Biochemist: This site mixes charged side chains and polar amides with an exposed phenylalanine and leucine. How does a small helical binder satisfy both kinds of chemistry at once? The target is a WYL domain-containing protein from Cyanobacteriota.

Its sequence is: MKGKNSWEKICKEIQERSLNQTLLEIESAEKLRKQIFKCLNDASNEKILSTNLSELHQLLKISNGKQGYYEITGGGKDSKRNFKRNPDIPHFKLNNGRWFDFAITIDETIRPAQIIGFDFEIRFPKREGEIVASFLRIDLNLPDHRNDERDLRFHLHPNNGDIMIHSPPMSPLEILHMFLYGMNIREKPRTY

The starting minibinder, of 63 residues, is: MKRSKKKVKEFIKLYKKEMKKYADELGLDDEEVEEYARDAVKNKDDEELKEQIESFKEVMGLL

Co-folded model of the target and the binder:
Amino acid sequence: MKGKNSWEKICKEIQERSLNQTLLEIESAEKLRKQIFKCLNDASNEKILSTNLSELHQLLKISNGKQGYYEITGGGKDSKRNFKRNPDIPHFKLNNGRWFDFAITIDETIRPAQIIGFDFEIRFPKREGEIVASFLRIDLNLPDHRNDERDLRFHLHPNNGDIMIHSPPMSPLEILHMFLYGMNIREKPRTY
Amino acid sequence: MKRSKKKVKEFIKLYKKEMKKYADELGLDDEEVEEYARDAVKNKDDEELKEQIESFKEVMGLL
């Protein structure tokens, strides 16, 4: 395959496979919030999260900013995302020192209701030798998002907000489980 | 794991009281609230129960 044209074709194929899935279809925003609360509360009861019951309720919110559109937020302040990683902005905290927040946008003007966007970001405590703490952000761009990412609705930012790559298709609940149970990081950075 | 029946009962009572503040917003009925409380106590030892009971009392203004 010829280089640039081959890559464009591959990107199109990846995007088509990713969006031919029903994982973004949900019953309702309220049902999704209930499922998210259950997931977080179970993790708190198992001492994976250090965030307790009353804190969970304060952090997990649903709002209706435009009729038929809902936003579920976990953490943050006044609907603003904590992309500057300020630890004074509300967030969920794991007992291992990691911390995360998220926002999910849902369109209930259509049936079934559909997740149309999200951002999830987990941050790690600074390791020996690091100047800044590591993070991972996993996003779903809105359908009409206009930057280079139109072809990459599902994408992630590995430790740098300016780097973006295609991610596997994942639902909010799958990402939460990955943040709670499925992430490992070396205690020390590699030295090569 | 040995744990005080008194602390278990107190933890469940306080947990349910706290959860009931949010139950309508979260769409939970009384049976689900009970299930949440039972799940919450399942793996807690006496020290954890003591800490959580104190935490609930502090939030509720009982300390």

Structural biologist: Every structure and binding effect here is computed, with nothing measured. Each variant is compared with the baseline, meaning the best design so far.

Biochemist: What does Ala40Asn, in the binder's second helix, do?

Structural biologist: It is predicted to be severely damaging. The alanine only grazes the target's Asn45, and with asparagine the binder has no reliable placement. I infer that there is little room for a larger side chain.

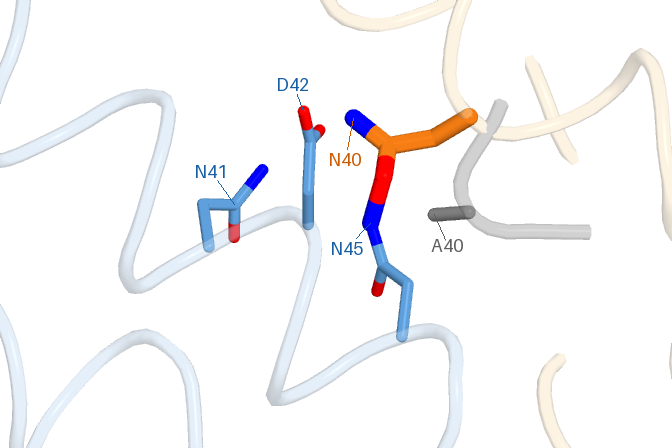
Ala40Asn near target Asn41, Asp42 and Asn45, with the old side chain gray, the new one orange and target residues blue. Throughout, dashed lines are the polar contacts of just the one model drawn; a bond that most other predictions lack is treated as absent in the text.

Biochemist: And Tyr15Arg, in the first helix?

Structural biologist: That is predicted to be damaging. Tyrosine hydrogen-bonds to the target's Asn41 and rests against its Leu53, serving a polar and a nonpolar neighbour together. Flexible, charged arginine probably cannot do both, though its modelled position is too uncertain to tell.

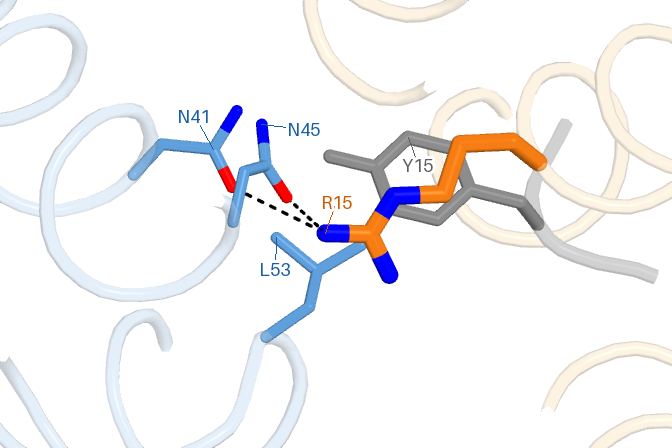
Tyr15Arg with target Asn41, Asn45 and Leu53.

Biochemist: How about Glu48Pro, in the third helix?

Structural biologist: It is predicted to be tolerated, with no real change, so the baseline keeps glutamate. Proline gives up a salt bridge to target Lys47. Other contacts shift too: binder Tyr15 trades target Leu53 for Asn45, and binder Glu25 loses its salt bridge to target Arg33. The Lys47 pairing seems dispensable, or else gains offset losses.

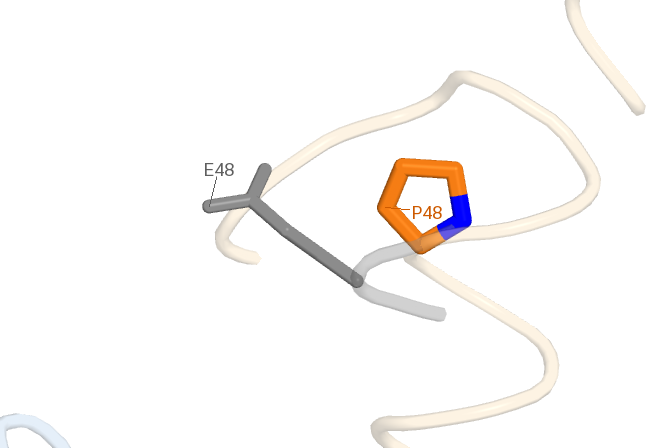
Glu48Pro, with the old binder laid onto the new pose and no target residue close enough to draw.

Biochemist: What happens with Glu25Leu, in the first helix?

Structural biologist: The mutation is predicted to be damaging. Glutamate forms a salt bridge and a backbone hydrogen bond with target Arg33, and also hydrogen-bonds to target His57. Leucine leaves the docking uncertain, plausibly because a hydrocarbon side chain offers neither charge nor hydrogen bonds.

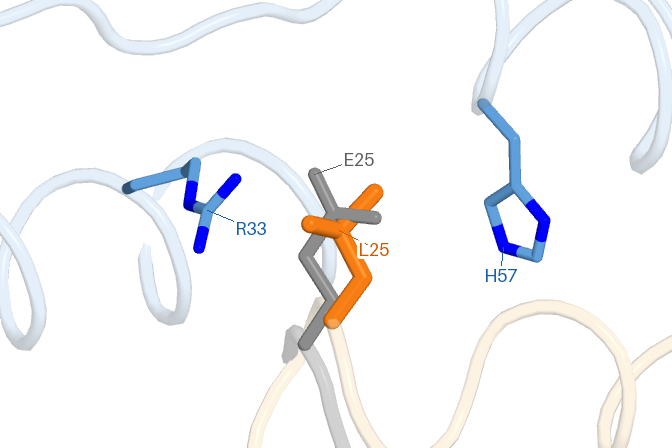
Glu25Leu beside target Arg33 and His57.

Biochemist: And Leu28Ile + Glu32Gln, in a loop and the second helix?

Structural biologist: Together they are predicted to be highly damaging. Both original residues engage target Lys34, the leucine by packing and the glutamate through a salt bridge. No dependable arrangement emerges for the variant. Altered branching or lost charge could be responsible, and the pair cannot separate them.

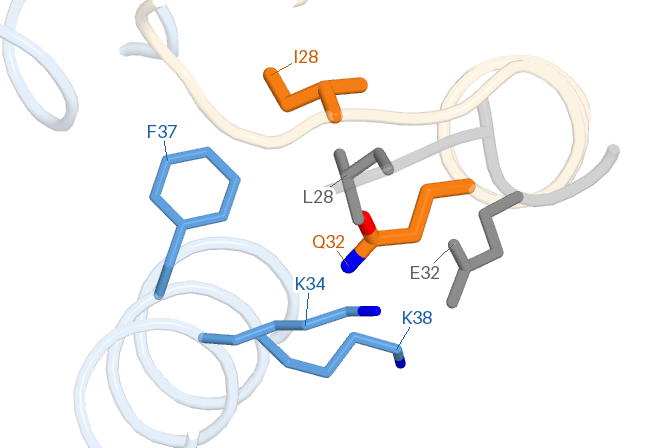
Leu28Ile + Glu32Gln laid onto the earlier pose, with target Lys34, Phe37 and Lys38.

Biochemist: What about Leu26Ser, at the end of the first helix?

Structural biologist: Serine is predicted to be damaging. Leucine lies against target Phe37, whereas the variant has no well-defined position on the target. A small hydroxyl side chain presumably covers that aromatic ring poorly.

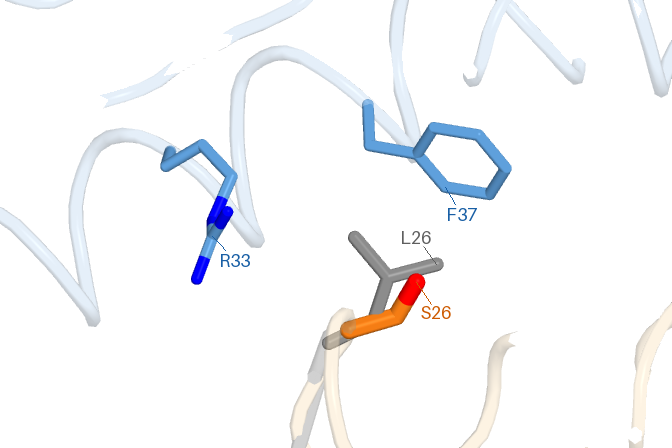
Leu26Ser laid onto the earlier pose, with target Arg33 and Phe37.

Biochemist: How does Asn43Phe + Ser55Tyr fare, in the second and third helices?

Structural biologist: It is predicted to be advantageous, and both mutations enter the baseline. Binder Asn43 has no persistent partner, and Ser55 only brushes target Asn52. The phenylalanine settles against the target's Asn45 and Glu46, with a backbone hydrogen bond to its Lys47. The tyrosine leans on target Asn52 and hydrogen-bonds to Ser54. Larger rings seem to extend the interface, though this variant cannot divide the credit.

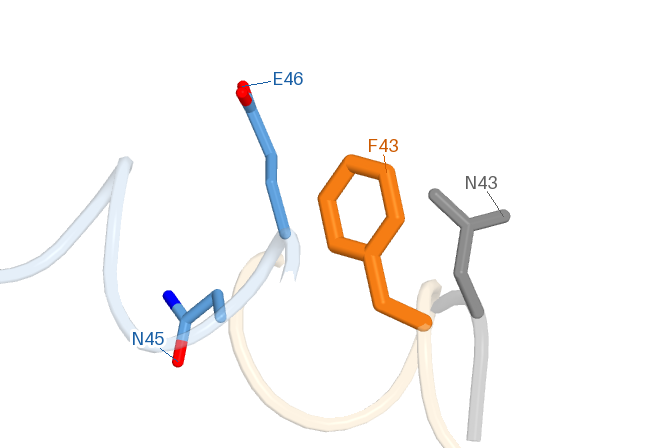
Asn43Phe with target Asn45 and Glu46.

Biochemist: On that baseline, what does Ala40His do?

Structural biologist: Histidine is predicted to be severely damaging. Alanine's light touch on target Asn45 gives way to a complex that cannot be placed with confidence. Asparagine behaves similarly, which strengthens the inference that this position needs to stay small.

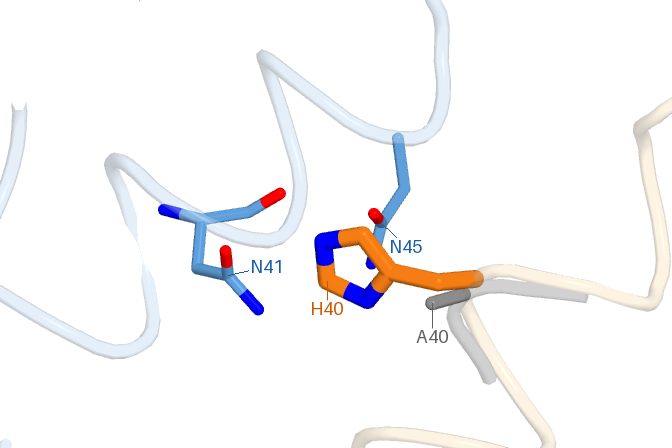
Ala40His laid onto the earlier pose, with target Asn41 and Asn45.

Biochemist: And Tyr22Leu, in the first helix?

Structural biologist: That is predicted to be damaging. Tyrosine lies across target Ser54 and His57; leucine keeps His57 but meets Leu53 instead of Ser54. Binder Met19 also loses its packing against target Phe37, and binder Tyr55 against target Asn52. The broad ring may help seat the surrounding interface.

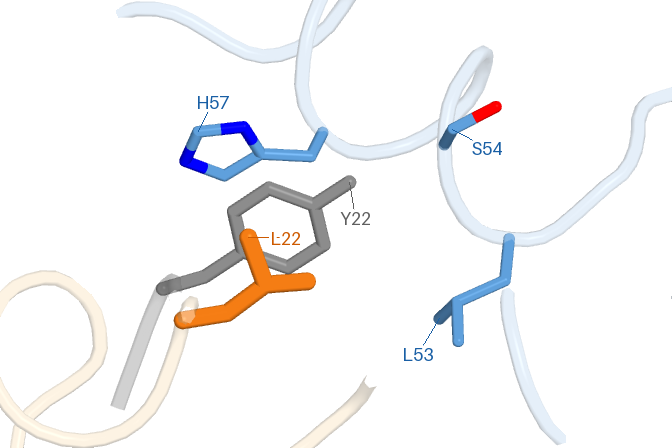
Tyr22Leu with target Leu53, Ser54 and His57.

Biochemist: What about Met19Leu, one turn earlier?

Structural biologist: It is predicted to be advantageous and is carried forward. Both side chains touch the target's Phe37 and Leu53, and elsewhere some packing is lost, so the contacts do not explain the gain. Perhaps leucine covers the same hydrophobic patch with less flexibility to surrender.

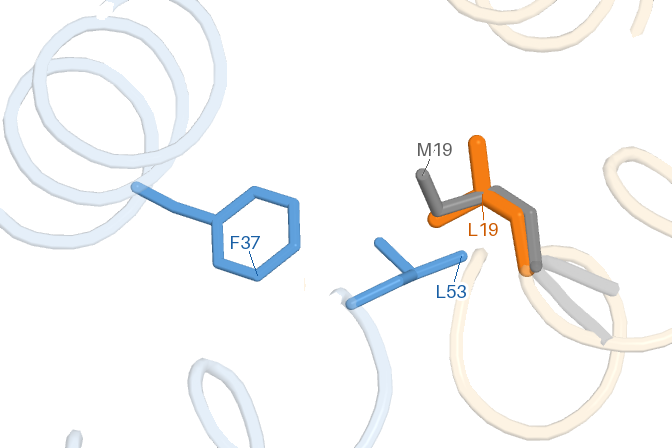
Met19Leu with target Phe37 and Leu53.

Biochemist: And Glu18Leu + Glu25Arg, along the same helix?

Structural biologist: This pair is predicted to be strongly damaging. In the baseline, binder Glu18 rests on target Leu53, while Glu25 bonds with target Arg33 and His57. The variant has no trustworthy docking. Placing arginine opposite arginine suggests repulsion, but the mutation at 18 may contribute.

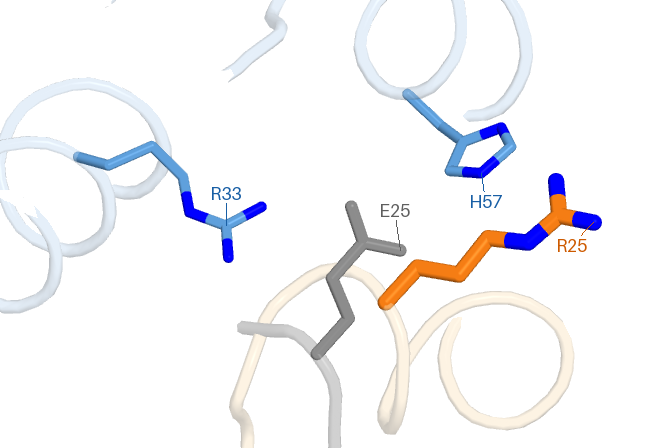
Glu25Arg beside target Arg33 and His57.

Biochemist: What does Tyr55Glu do in the binder's third helix?

Structural biologist: Glutamate is predicted to be damaging. It holds no lasting contact, whereas tyrosine packs against target Asn52 and hydrogen-bonds to Ser54. This single mutation suggests that the tyrosine contributes in its own right.

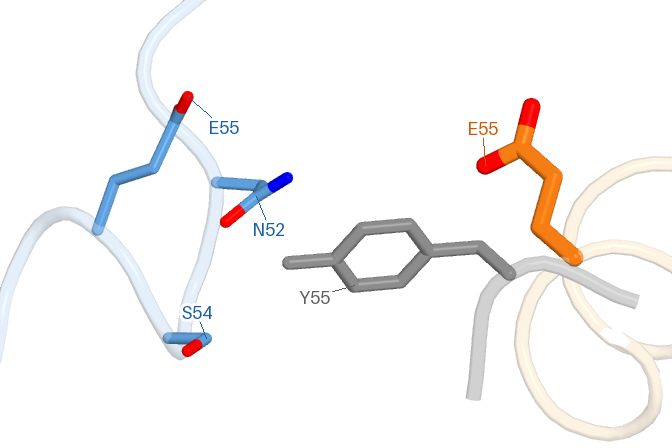
Binder Tyr55Glu with target Asn52, Ser54 and Glu55.

Biochemist: How about Asp39Ser, in the second helix?

Structural biologist: It is predicted to be damaging. The aspartate sits near target Asp42, another negative charge, which serine merely skims. Removing that repulsion might be expected to help, so these contacts leave the result unexplained. Lost attraction to nearby target Lys38 is one possibility.

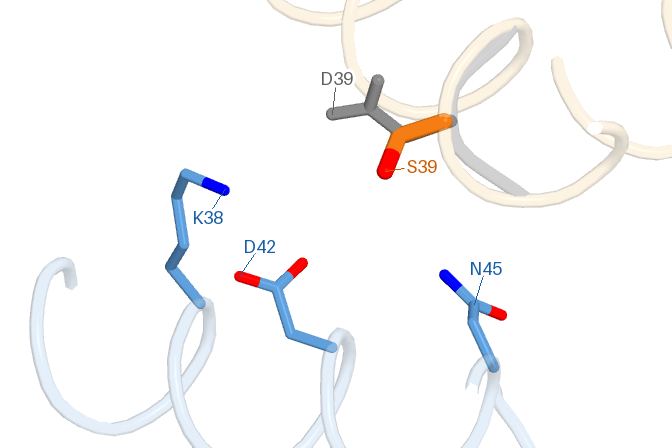
Asp39Ser with target Lys38, Asp42 and Asn45.

Biochemist: And Tyr55Thr?

Structural biologist: Threonine is predicted to be severely damaging. It scarcely reaches target Asn52 and loses the hydrogen bond to Ser54, while binder Phe43 comes away from target Asn45. A hydroxyl alone appears insufficient. Taken with the glutamate variant, this points to the ring's reach and packing surface.

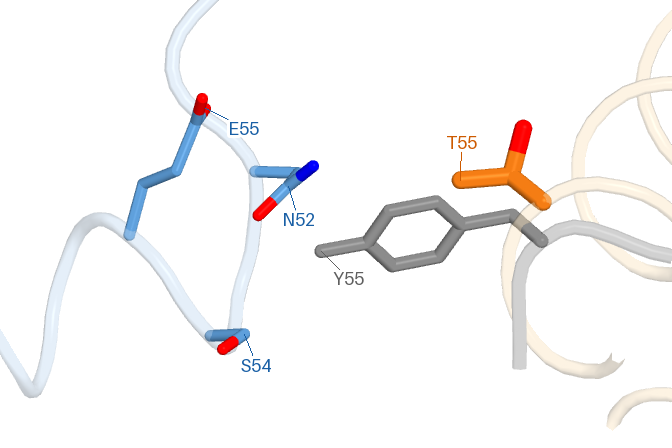
Binder Tyr55Thr with target Asn52, Ser54 and Glu55.

Biochemist: What happens with Glu25Asp?

Structural biologist: Aspartate is predicted to be advantageous, and it joins the baseline. It preserves the salt bridge to target Arg33 and the hydrogen bond to His57, and adds a backbone hydrogen bond to Arg33 that the preceding baseline lacks. Alongside the leucine and arginine variants, this suggests that negative charge matters and that the shorter acid fits more neatly.

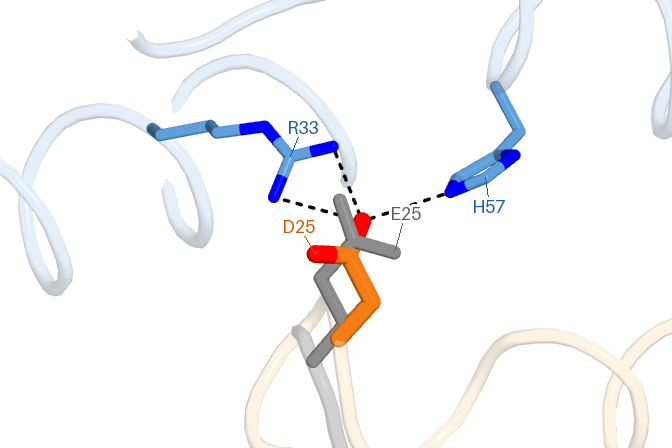
Glu25Asp beside target Arg33 and His57.

Biochemist: And Leu26Glu, next to it?

Structural biologist: That is predicted to be highly damaging. Glutamate still touches target Phe37 and His57, and gains a salt bridge to Arg33 and a hydrogen bond to His57. But binder Asp25 loses those same bonds, and binder Leu28 leaves target Lys34. The adjacent acids seem to compete for partners, and glutamate, like serine, is probably poor company for a phenyl ring.

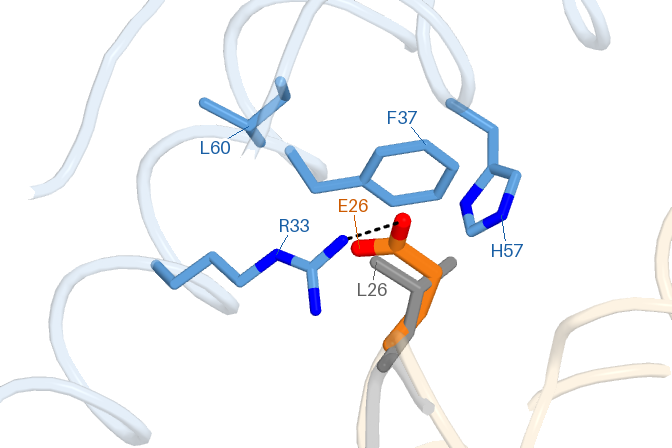
Leu26Glu with target Arg33, Phe37, His57 and Leu60.

Biochemist: Which design comes out best overall?

Structural biologist: The one carrying Met19Leu + Glu25Asp + Asn43Phe + Ser55Tyr. Its interface is confidently modelled, and the combination is predicted to be strongly advantageous over the start.

Its sequence is: MKRSKKKVKEFIKLYKKELKKYADDLGLDDEEVEEYARDAVKFKDDEELKEQIEYFKEVMGLL

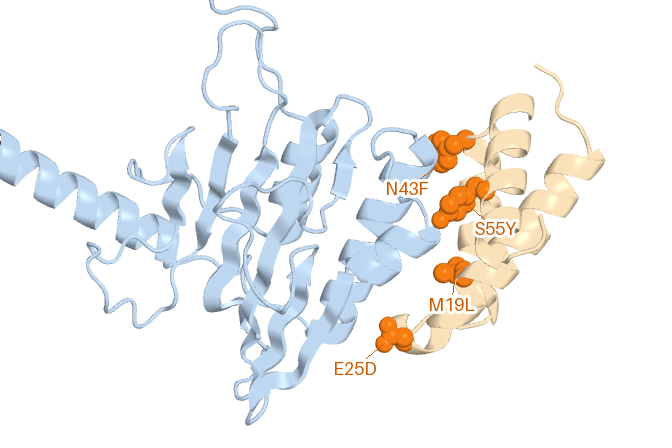
The whole final complex, with the target pale blue, the binder pale orange and side chains that differ from the start as orange spheres.

Biochemist: So what does this target want from a binder?

Structural biologist: The predictions favor a hydrophobic centre, with binder leucines at 19 and 26 covering target Phe37 and the former also meeting Leu53. Around it they favor aromatic residues on the binder: Tyr15 at the target's Asn41 and Leu53, Tyr22 at its Ser54 and His57, and Tyr55 at its Asn52 and Ser54. Binder Tyr36, Phe43 and Phe56 add packing, though none is tested alone.

Facing the target's basic residues, acids are preferred. Binder Asp25 pairs with target Arg33, and Asp39 with target Lys38 in the final model. Binder Glu32 and Leu28 hold target Lys34 and are best kept together.

The predictions argue against enlarging Ala40, making position 26 polar, removing the acids at 25 or 39, or replacing the tyrosines at 15, 22 and 55 with the nonaromatic residues tried. They also warn against a new salt bridge that takes its partner from a neighbour.